Designing a minibinder against Rhizobium ClpS

The target is ClpS, the adapter protein of the ATP-dependent Clp protease, from an unclassified Rhizobium. The binder is a 77-residue miniprotein.

Target sequence: MSDNDIALKPKARSKPKLDRPKLYKVILVNDDFTPREFVIMVLKAVFRMSEETGYRVMLTAHKLGTSVVVVCAKDIAETKAKEAVDFGKEAGFPLMFVTEPEE

Starting binder sequence: DEEEKMREIIKKIIELLENEKNIEEIKKLIKELSKYGNNVIELSPDVIVAIFKPKGKDSVLFFIKEGDEKKSFKVKL

Computed backbone of the complex, before any changes:
């Protein structure tokens, strides 16, 4: 509730600064079943990555368990994560992207 | 140029989708497009197409996003 009131309008002189929207990470979660080529395809299609960047993000998730894909506003992060998960659902893969606040 | 040929096929698919006719022709074009392998093709900032053939399967997956509208097809080869 109160977070929505901070981002869009400058406050009167009673406030020292404009508050900005909290940013959210979209995180690729590694799994052992989704083909690497499909993961890269989703990163390219949903997050507009190059082949090279998509490969690096996929490898990071494989090696470390997760990889940060993008940092953006909450509504965009949730929309993009859902779009990416839906690609996996349509294909029958357990592909998972999650969102969390950037602190 | 393979990318030009793929883009031409995709434009034909989009035209047919807008008319909601000729589902069999759309499937034929998706099958033709699949011959170029797995691809993601951005026609414009608002139009993105992805095609993916899972290994060991006799079908191909086709995804298209136009603005906020998404469609997908599973086409038997």
């Amino acid at each position: 509730m109160s977070d929505n009131d901070i981002a869009l309008k400058p406050k009167a002189r009673s406030k020292p600064k404009l508050d900005r929207p909290k940013l959210y990470k979209v995180i690729l979660v590694n799994d052992d079943f989704t083909p690497r080529e499909f993961v890269i395809m989703v990163l390219k299609a949903v997050f507009r990555m190059s082949e090279e960047t998509g490969y690096r993000v996929m490898l990071t998730a494989h090696k470390l368990g997760t990889s940060v894909v993008v940092v953006c506003a909450k509504d965009i992060a949730e929309t993009k994560a859902k779009e990416a998960v839906d690609f996996g659902k349509e294909a029958g893969f357990p592909l998972m992207f999650v969102t969390e606040p950037e602190e | 140029d393979e990318e030009e040929k793929m883009r031409e096929i995709i434009k034909k698919i989009i035209e047919l989708l807008e008319n909601e006719k000729n589902i069999e022709e759309i499937k034929k074009l998706i099958k033709e497009l699949s011959k170029y392998g797995n691809n993601v093709i951005e026609l414009s900032p608002d139009v993105i197409v992805a095609i993916f053939k899972p290994k060991g399967k006799d079908s191909v997956l086709f995804f298209i996003k136009e603005g906020d509208e998404k469609k997908s097809f599973k086409v038997k080869l």

The site on ClpS is mainly helical, with Phe38, Met41, Val42 and Ala45 on one stretch and Phe87 and Ala91 on another. Loop residues Pro35 and Phe93 extend this nonpolar surface, and Glu37, Arg48, Glu83, Asp86 and Glu90 add charge. The binder meets it with a four-stranded sheet. All structures and binding changes described here are computed, not measured in the lab.

Against the starting sequence, the Ala50Ile variant wins on predicted affinity by a wide margin. On the binder's second strand, Ala50 touches only the target's Met41, whereas isoleucine reaches Ala45 and Phe87, probably filling space between the helices. Binder Asn38 also settles against target Glu37 and Met41, and binder Lys65 loses a like-charge approach to target Lys80. Ala50Ile enters the parent sequence, the best design so far, on which each new variant is built.

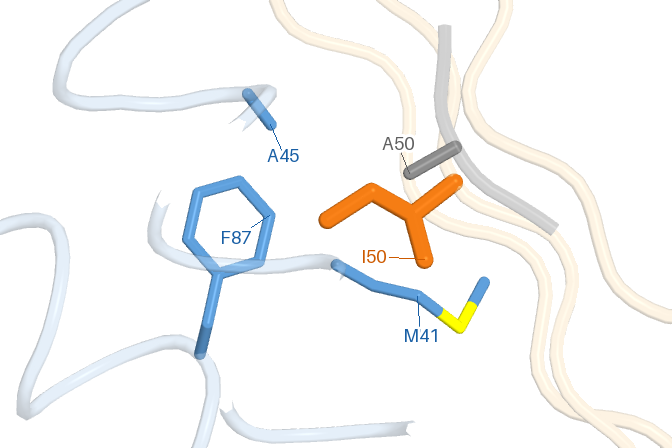
Ala50Ile beside target Met41, Ala45 and Phe87, with the old side chain in gray, the new one in orange and target residues in blue. In every panel, a dashed line is a polar contact in that particular model; the text goes by what most predictions agree on, which may be fewer bonds.

With Lys27Glu/Phe63Val, binding would probably be improved. Position 27, on the binder's second helix, has no lasting target contact as either residue. On the third strand, Val63 meets the target's Phe87, Glu90 and Ala91 just as phenylalanine does, while binder Ile50 gains target Phe38, Met41 and Val42. The smaller neighbor may let Ile50 seat more fully, although this pair alone cannot assign the credit. Both mutations are kept.

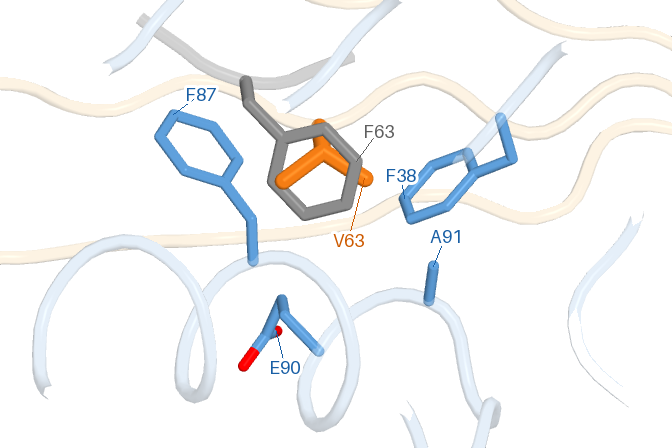
Phe63Val with target Phe38, Phe87, Glu90 and Ala91.

According to the prediction, Phe52Tyr makes the binder worse at holding the target. Phe52, on the second strand, lies against the target's Pro35, Glu37, Phe38, Met41 and Phe93. Tyrosine keeps all but Glu37, and binder Ser72 loses a hydrogen bond to the backbone of target Glu90. The added hydroxyl may be awkward in such nonpolar surroundings, and Phe52 stays.

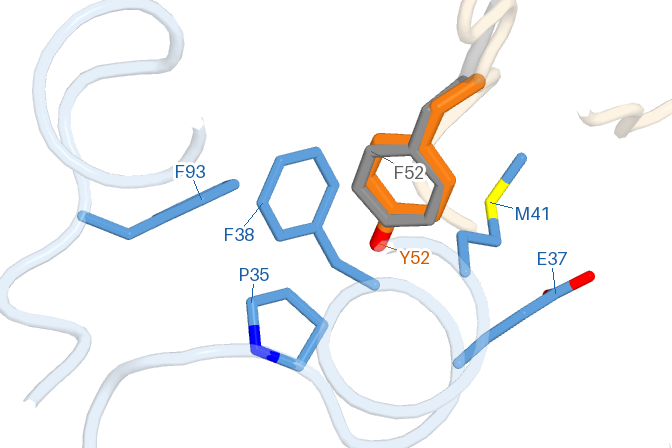
Phe52Tyr among target Pro35, Glu37, Phe38, Met41 and Phe93.

For the Val40Arg variant, we'd expect binding to be much weaker than the parent's. Val40, on the first strand, rests on the target's Met41 and Ala45. With arginine the complex cannot be placed reliably, so there are no new contacts to read. A long, charged side chain plausibly fits poorly on this close nonpolar patch.

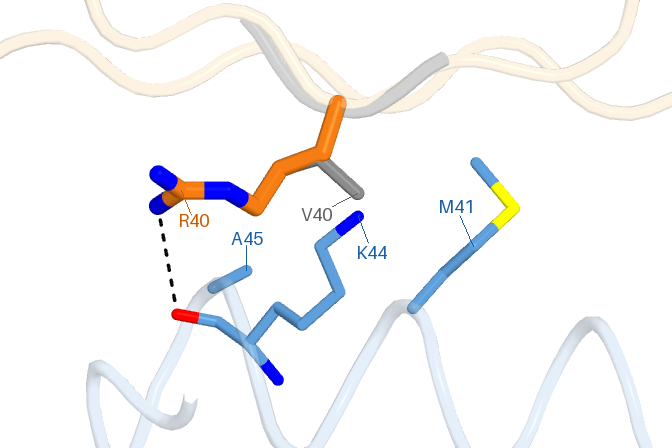
Val40Arg near target Met41, Lys44 and Ala45.

The modelled consequence of Leu61Lys/Lys71Tyr for complex formation is a loss. Lys61, on the third strand, gives up leucine's contact with target Phe93 and instead touches Ala91 and hydrogen-bonds to its backbone. Position 71, on the fourth strand, only grazes target Glu90 either way, but binder Ser72 loses its bonds to that residue's backbone. The new polar contact may not repay these losses, though the two mutations cannot be separated.

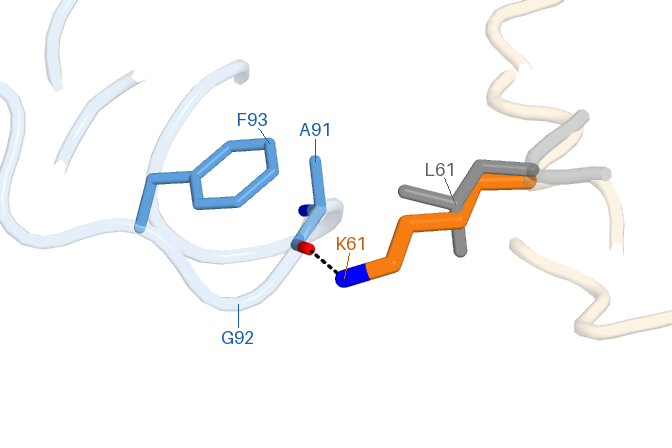
Leu61Lys beside target Ala91, Gly92 and Phe93.

Against the parent sequence, the Lys70Gln variant roughly ties on predicted affinity. Both side chains extend from the fourth strand along the target's Asp86, Phe87 and Glu90, and glutamine adds hydrogen bonds to the backbone of Glu83 and Phe87. Those bonds may simply offset the removal of a positive charge from an acidic neighborhood. The parent keeps Lys70.

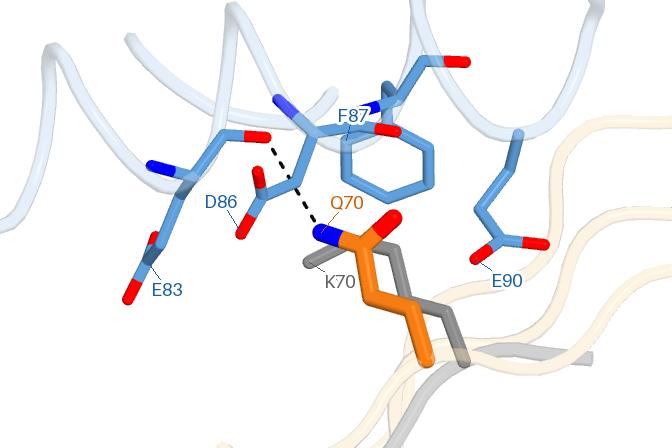
Lys70Gln with target Glu83, Asp86, Phe87 and Glu90.

If Pro45Ile were introduced, binding would probably be compromised. In the parent, this binder loop proline makes no persistent target contact, and isoleucine merely brushes target Arg48. The contacts do not explain the result, though proline may help hold the shape of the turn.

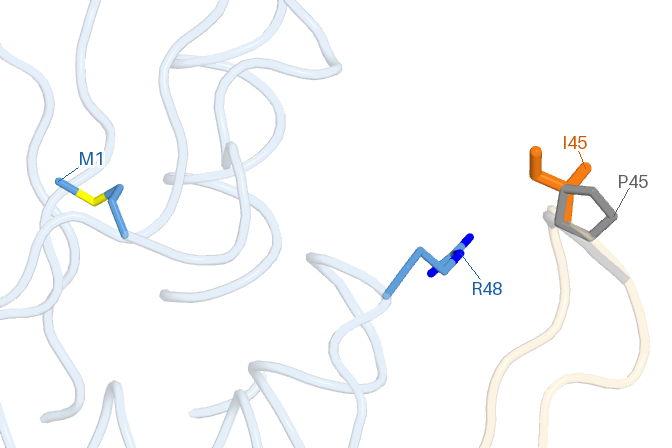
Pro45Ile with target Met1 and Arg48.

The prediction has Ile50Met loosening the binder's hold on the target. Methionine still reaches the target's Phe38, Met41, Val42 and Phe87 but misses Ala45. It is just as nonpolar in character, so I suspect the flexible, unbranched chain matches the pocket less well than isoleucine does.

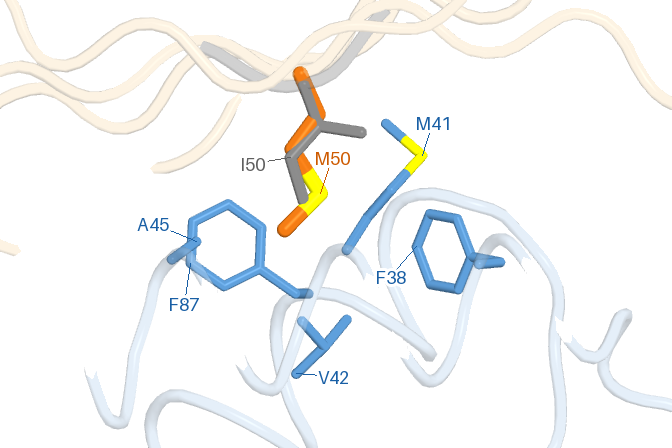
Ile50Met among target Phe38, Met41, Val42, Ala45 and Phe87.

For Leu61Ile, we'd expect stronger binding than the parent's. Leucine touches only the target's Phe93, while isoleucine touches Ala91 as well, although a backbone hydrogen bond from binder Ser72 to target Glu90 is lost. Branching at the beta carbon suits a strand and may present the side chain better to this edge of the site. Ile61 joins the parent sequence.

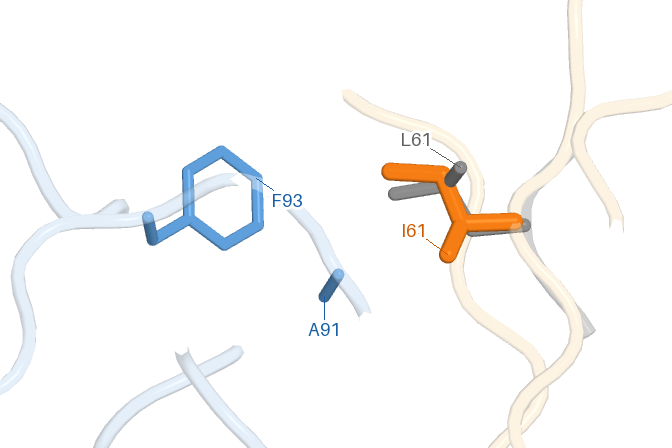
Leu61Ile beside target Ala91 and Phe93.

For Ile50Trp, the computed effect on complex formation is a large loss. Isoleucine sits snugly between the target's helices, whereas the tryptophan variant yields no trustworthy bound arrangement. The indole is most likely too big for the space.

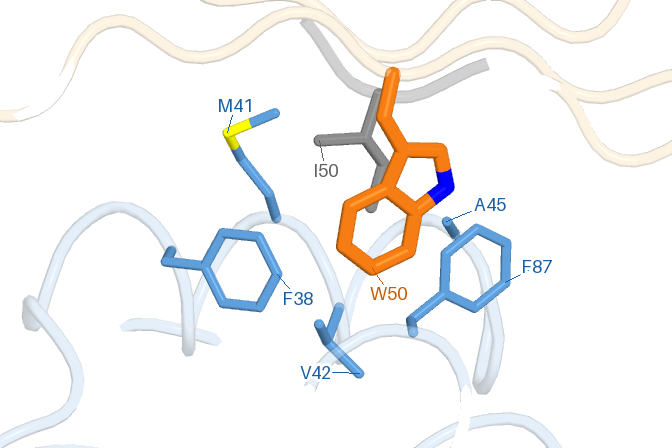
Ile50Trp with target Phe38, Met41, Val42, Ala45 and Phe87.

Against the parent sequence, Ile48Trp loses heavily on predicted affinity. Ile48, on the second strand, leans on the target's Phe87. Tryptophan meets Ala45 instead, and binder Lys70 no longer lies against target Glu90. The bulky ring seems to turn away from Phe87 and may disturb how the sheet sits.

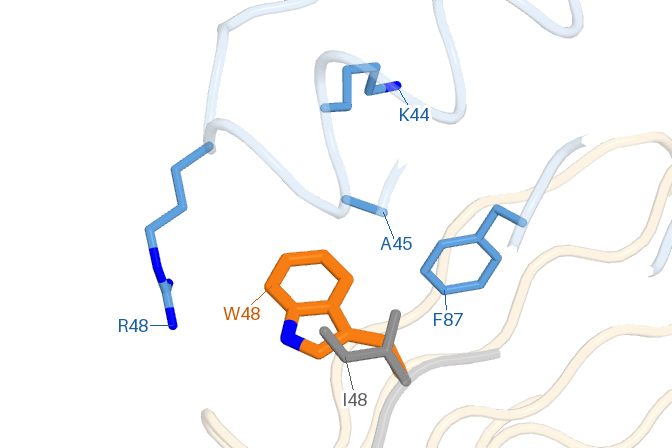
Ile48Trp near target Lys44, Ala45, Arg48 and Phe87.

With Ile50Leu/Lys65Met, binding would probably be severely compromised. Leu50 retains the target's Phe38, Met41 and Phe87 but loses Val42 and Ala45. On the third strand, Met65 still touches Phe87 but cannot make lysine's salt bridge to target Glu83. Poorer packing and the missing charge pair could each contribute, and neither is tested alone.

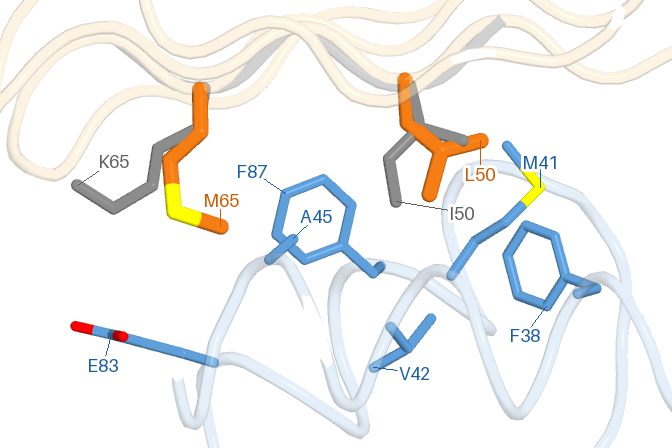
Ile50Leu/Lys65Met with target Phe38, Met41, Val42, Ala45, Glu83 and Phe87.

According to the prediction, Val40Trp leaves the binder far worse at holding the target. Tryptophan keeps valine's contact with target Ala45 but trades Met41 for Lys44, while binder Ile50 comes away from target Phe38, Val42 and Ala45. The ring probably props the sheet off the helix. Together with the arginine result, this suggests that position 40 has little room to spare.

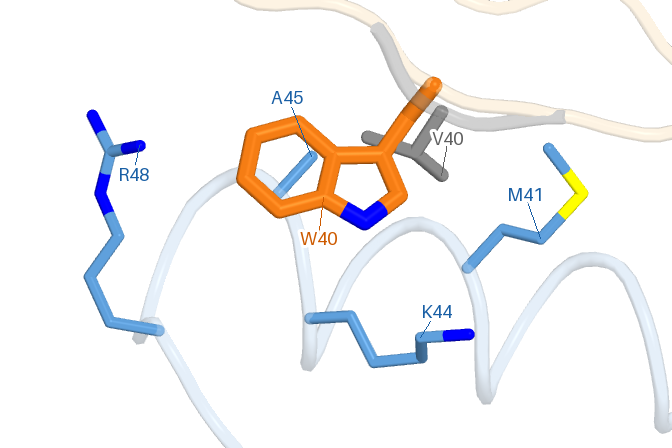
Val40Trp beside target Met41, Lys44, Ala45 and Arg48.

For Ile50Phe, we'd expect weaker binding than the parent's. Phenylalanine touches the same target residues as isoleucine. Elsewhere, binder Asn38 leaves target Met41 and binder Ser72 regains a backbone bond to target Glu90. These small shifts hardly account for the outcome, but a flat ring may fit the same walls less comfortably.

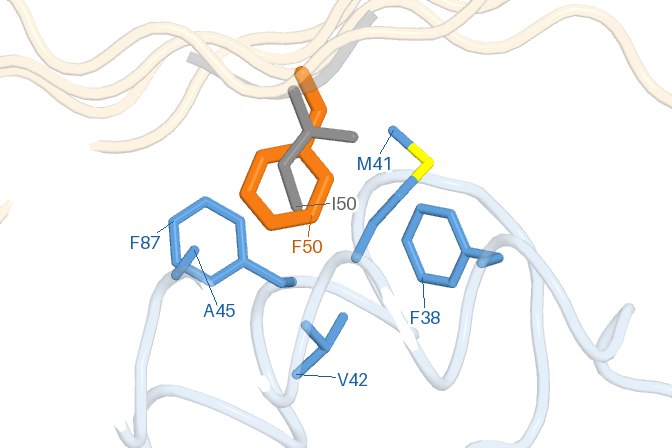
Ile50Phe among target Phe38, Met41, Val42, Ala45 and Phe87.

The modelled consequence of Ser72Asp is a setback for complex formation. From the fourth strand, Ser72 hydrogen-bonds to both the side chain and the backbone of the target's Glu90. Aspartate stays in contact but loses those bonds and sets one carboxylate beside another, which is the likely cost.

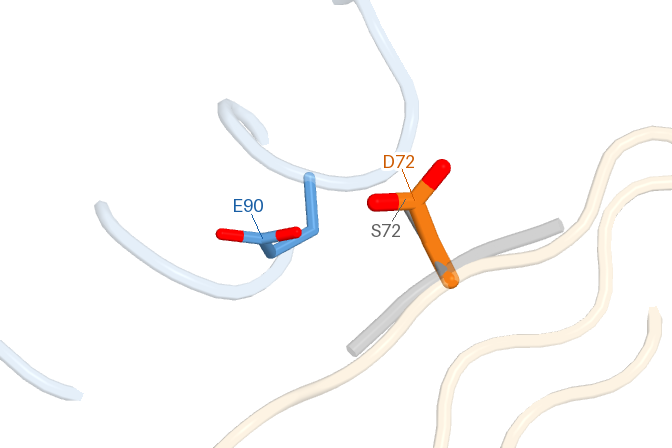
Ser72Asp facing target Glu90.

Against the parent sequence, the Val63Phe reversion loses by a wide margin on predicted affinity. The ring retains the target's Phe87 and Glu90 but not Ala91, and binder Ile50 loses target Phe38, Met41 and Val42, the very contacts it gained with Lys27Glu/Phe63Val. A new backbone bond from binder Pro45 to target Arg48 does not compensate. Because Glu27 is still present, this points to valine as the useful half of that earlier pair.

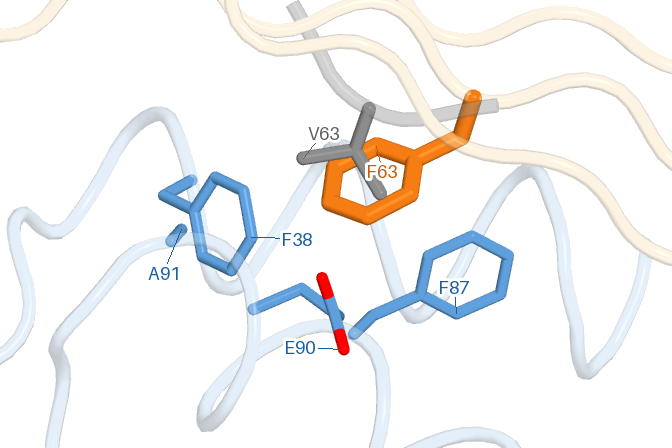
Val63Phe with target Phe38, Phe87, Glu90 and Ala91.

If Glu42Met/Val63Met were made, binding would probably suffer. On the first strand, Met42 replaces glutamate's salt bridge to target Arg48 with simple packing. Met63 keeps valine's contacts and reaches target Phe38, but binder Ile50 again loses target Phe38, Met41 and Val42. That echoes the apparent crowding by Phe63, although the lost salt bridge may share the blame.

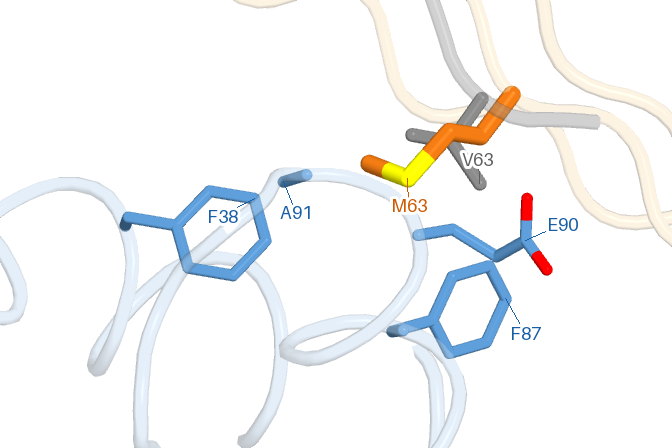
Val63Met with target Phe38, Phe87, Glu90 and Ala91.

According to the prediction, Ile61Tyr makes the binder much worse at holding the target. Tyrosine touches the target's Ala91 and Phe93 just as isoleucine does, so the contacts leave the drop unexplained. A large ring with a polar tip may simply suit this spot less well than a compact aliphatic group.

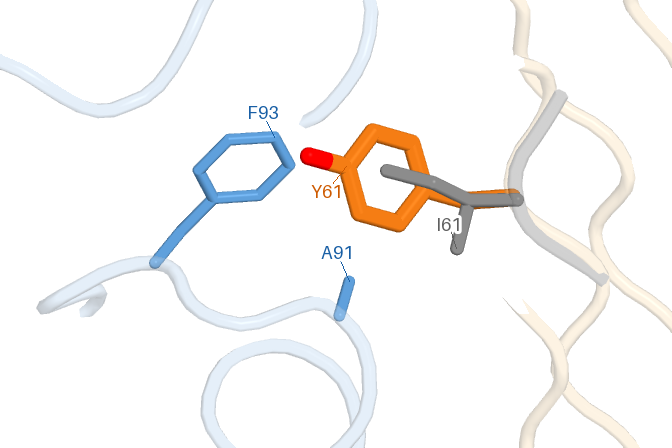
Ile61Tyr beside target Ala91 and Phe93.

The best design overall is Lys27Glu/Ala50Ile/Leu61Ile/Phe63Val. Its interface is modelled with confidence, and it is predicted to bind far better than the starting sequence.

Final binder sequence: DEEEKMREIIKKIIELLENEKNIEEIEKLIKELSKYGNNVIELSPDVIVIIFKPKGKDSVIFVIKEGDEKKSFKVKL

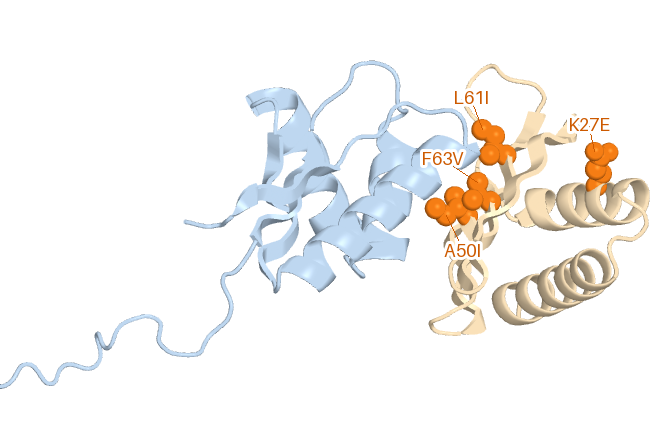
The whole final complex, with the target in pale blue, the binder in pale orange and side chains that differ from the start as orange spheres.

For this face of ClpS, the predictions favor a sheet carrying compact, beta-branched nonpolar side chains. Binder position 50 is central, and isoleucine there spans the target's Phe38, Met41, Val42, Ala45 and Phe87. Valine at 63 appears to leave it room to do so. Around them, the preferred binder residues are Val40 against target Met41 and Ala45, Ile48 against Phe87, and Ile61 against Ala91 and Phe93. Position 52 carries the interface's aromatic ring, with phenylalanine favored over tyrosine.

At the rim, the predictions favor a hydrogen-bond donor such as serine at binder position 72, facing target Glu90, and accept lysine or glutamine at 70. The salt bridges from binder Glu42 to target Arg48 and from binder Lys65 to target Glu83 seem worth keeping, though each is removed only alongside another mutation. Pro45 in the binder's loop is also best retained. The things to avoid are aromatic bulk at binder positions 40, 48, 50, 61 and 63, arginine at 40, methionine at 50, and an acidic side chain at 72.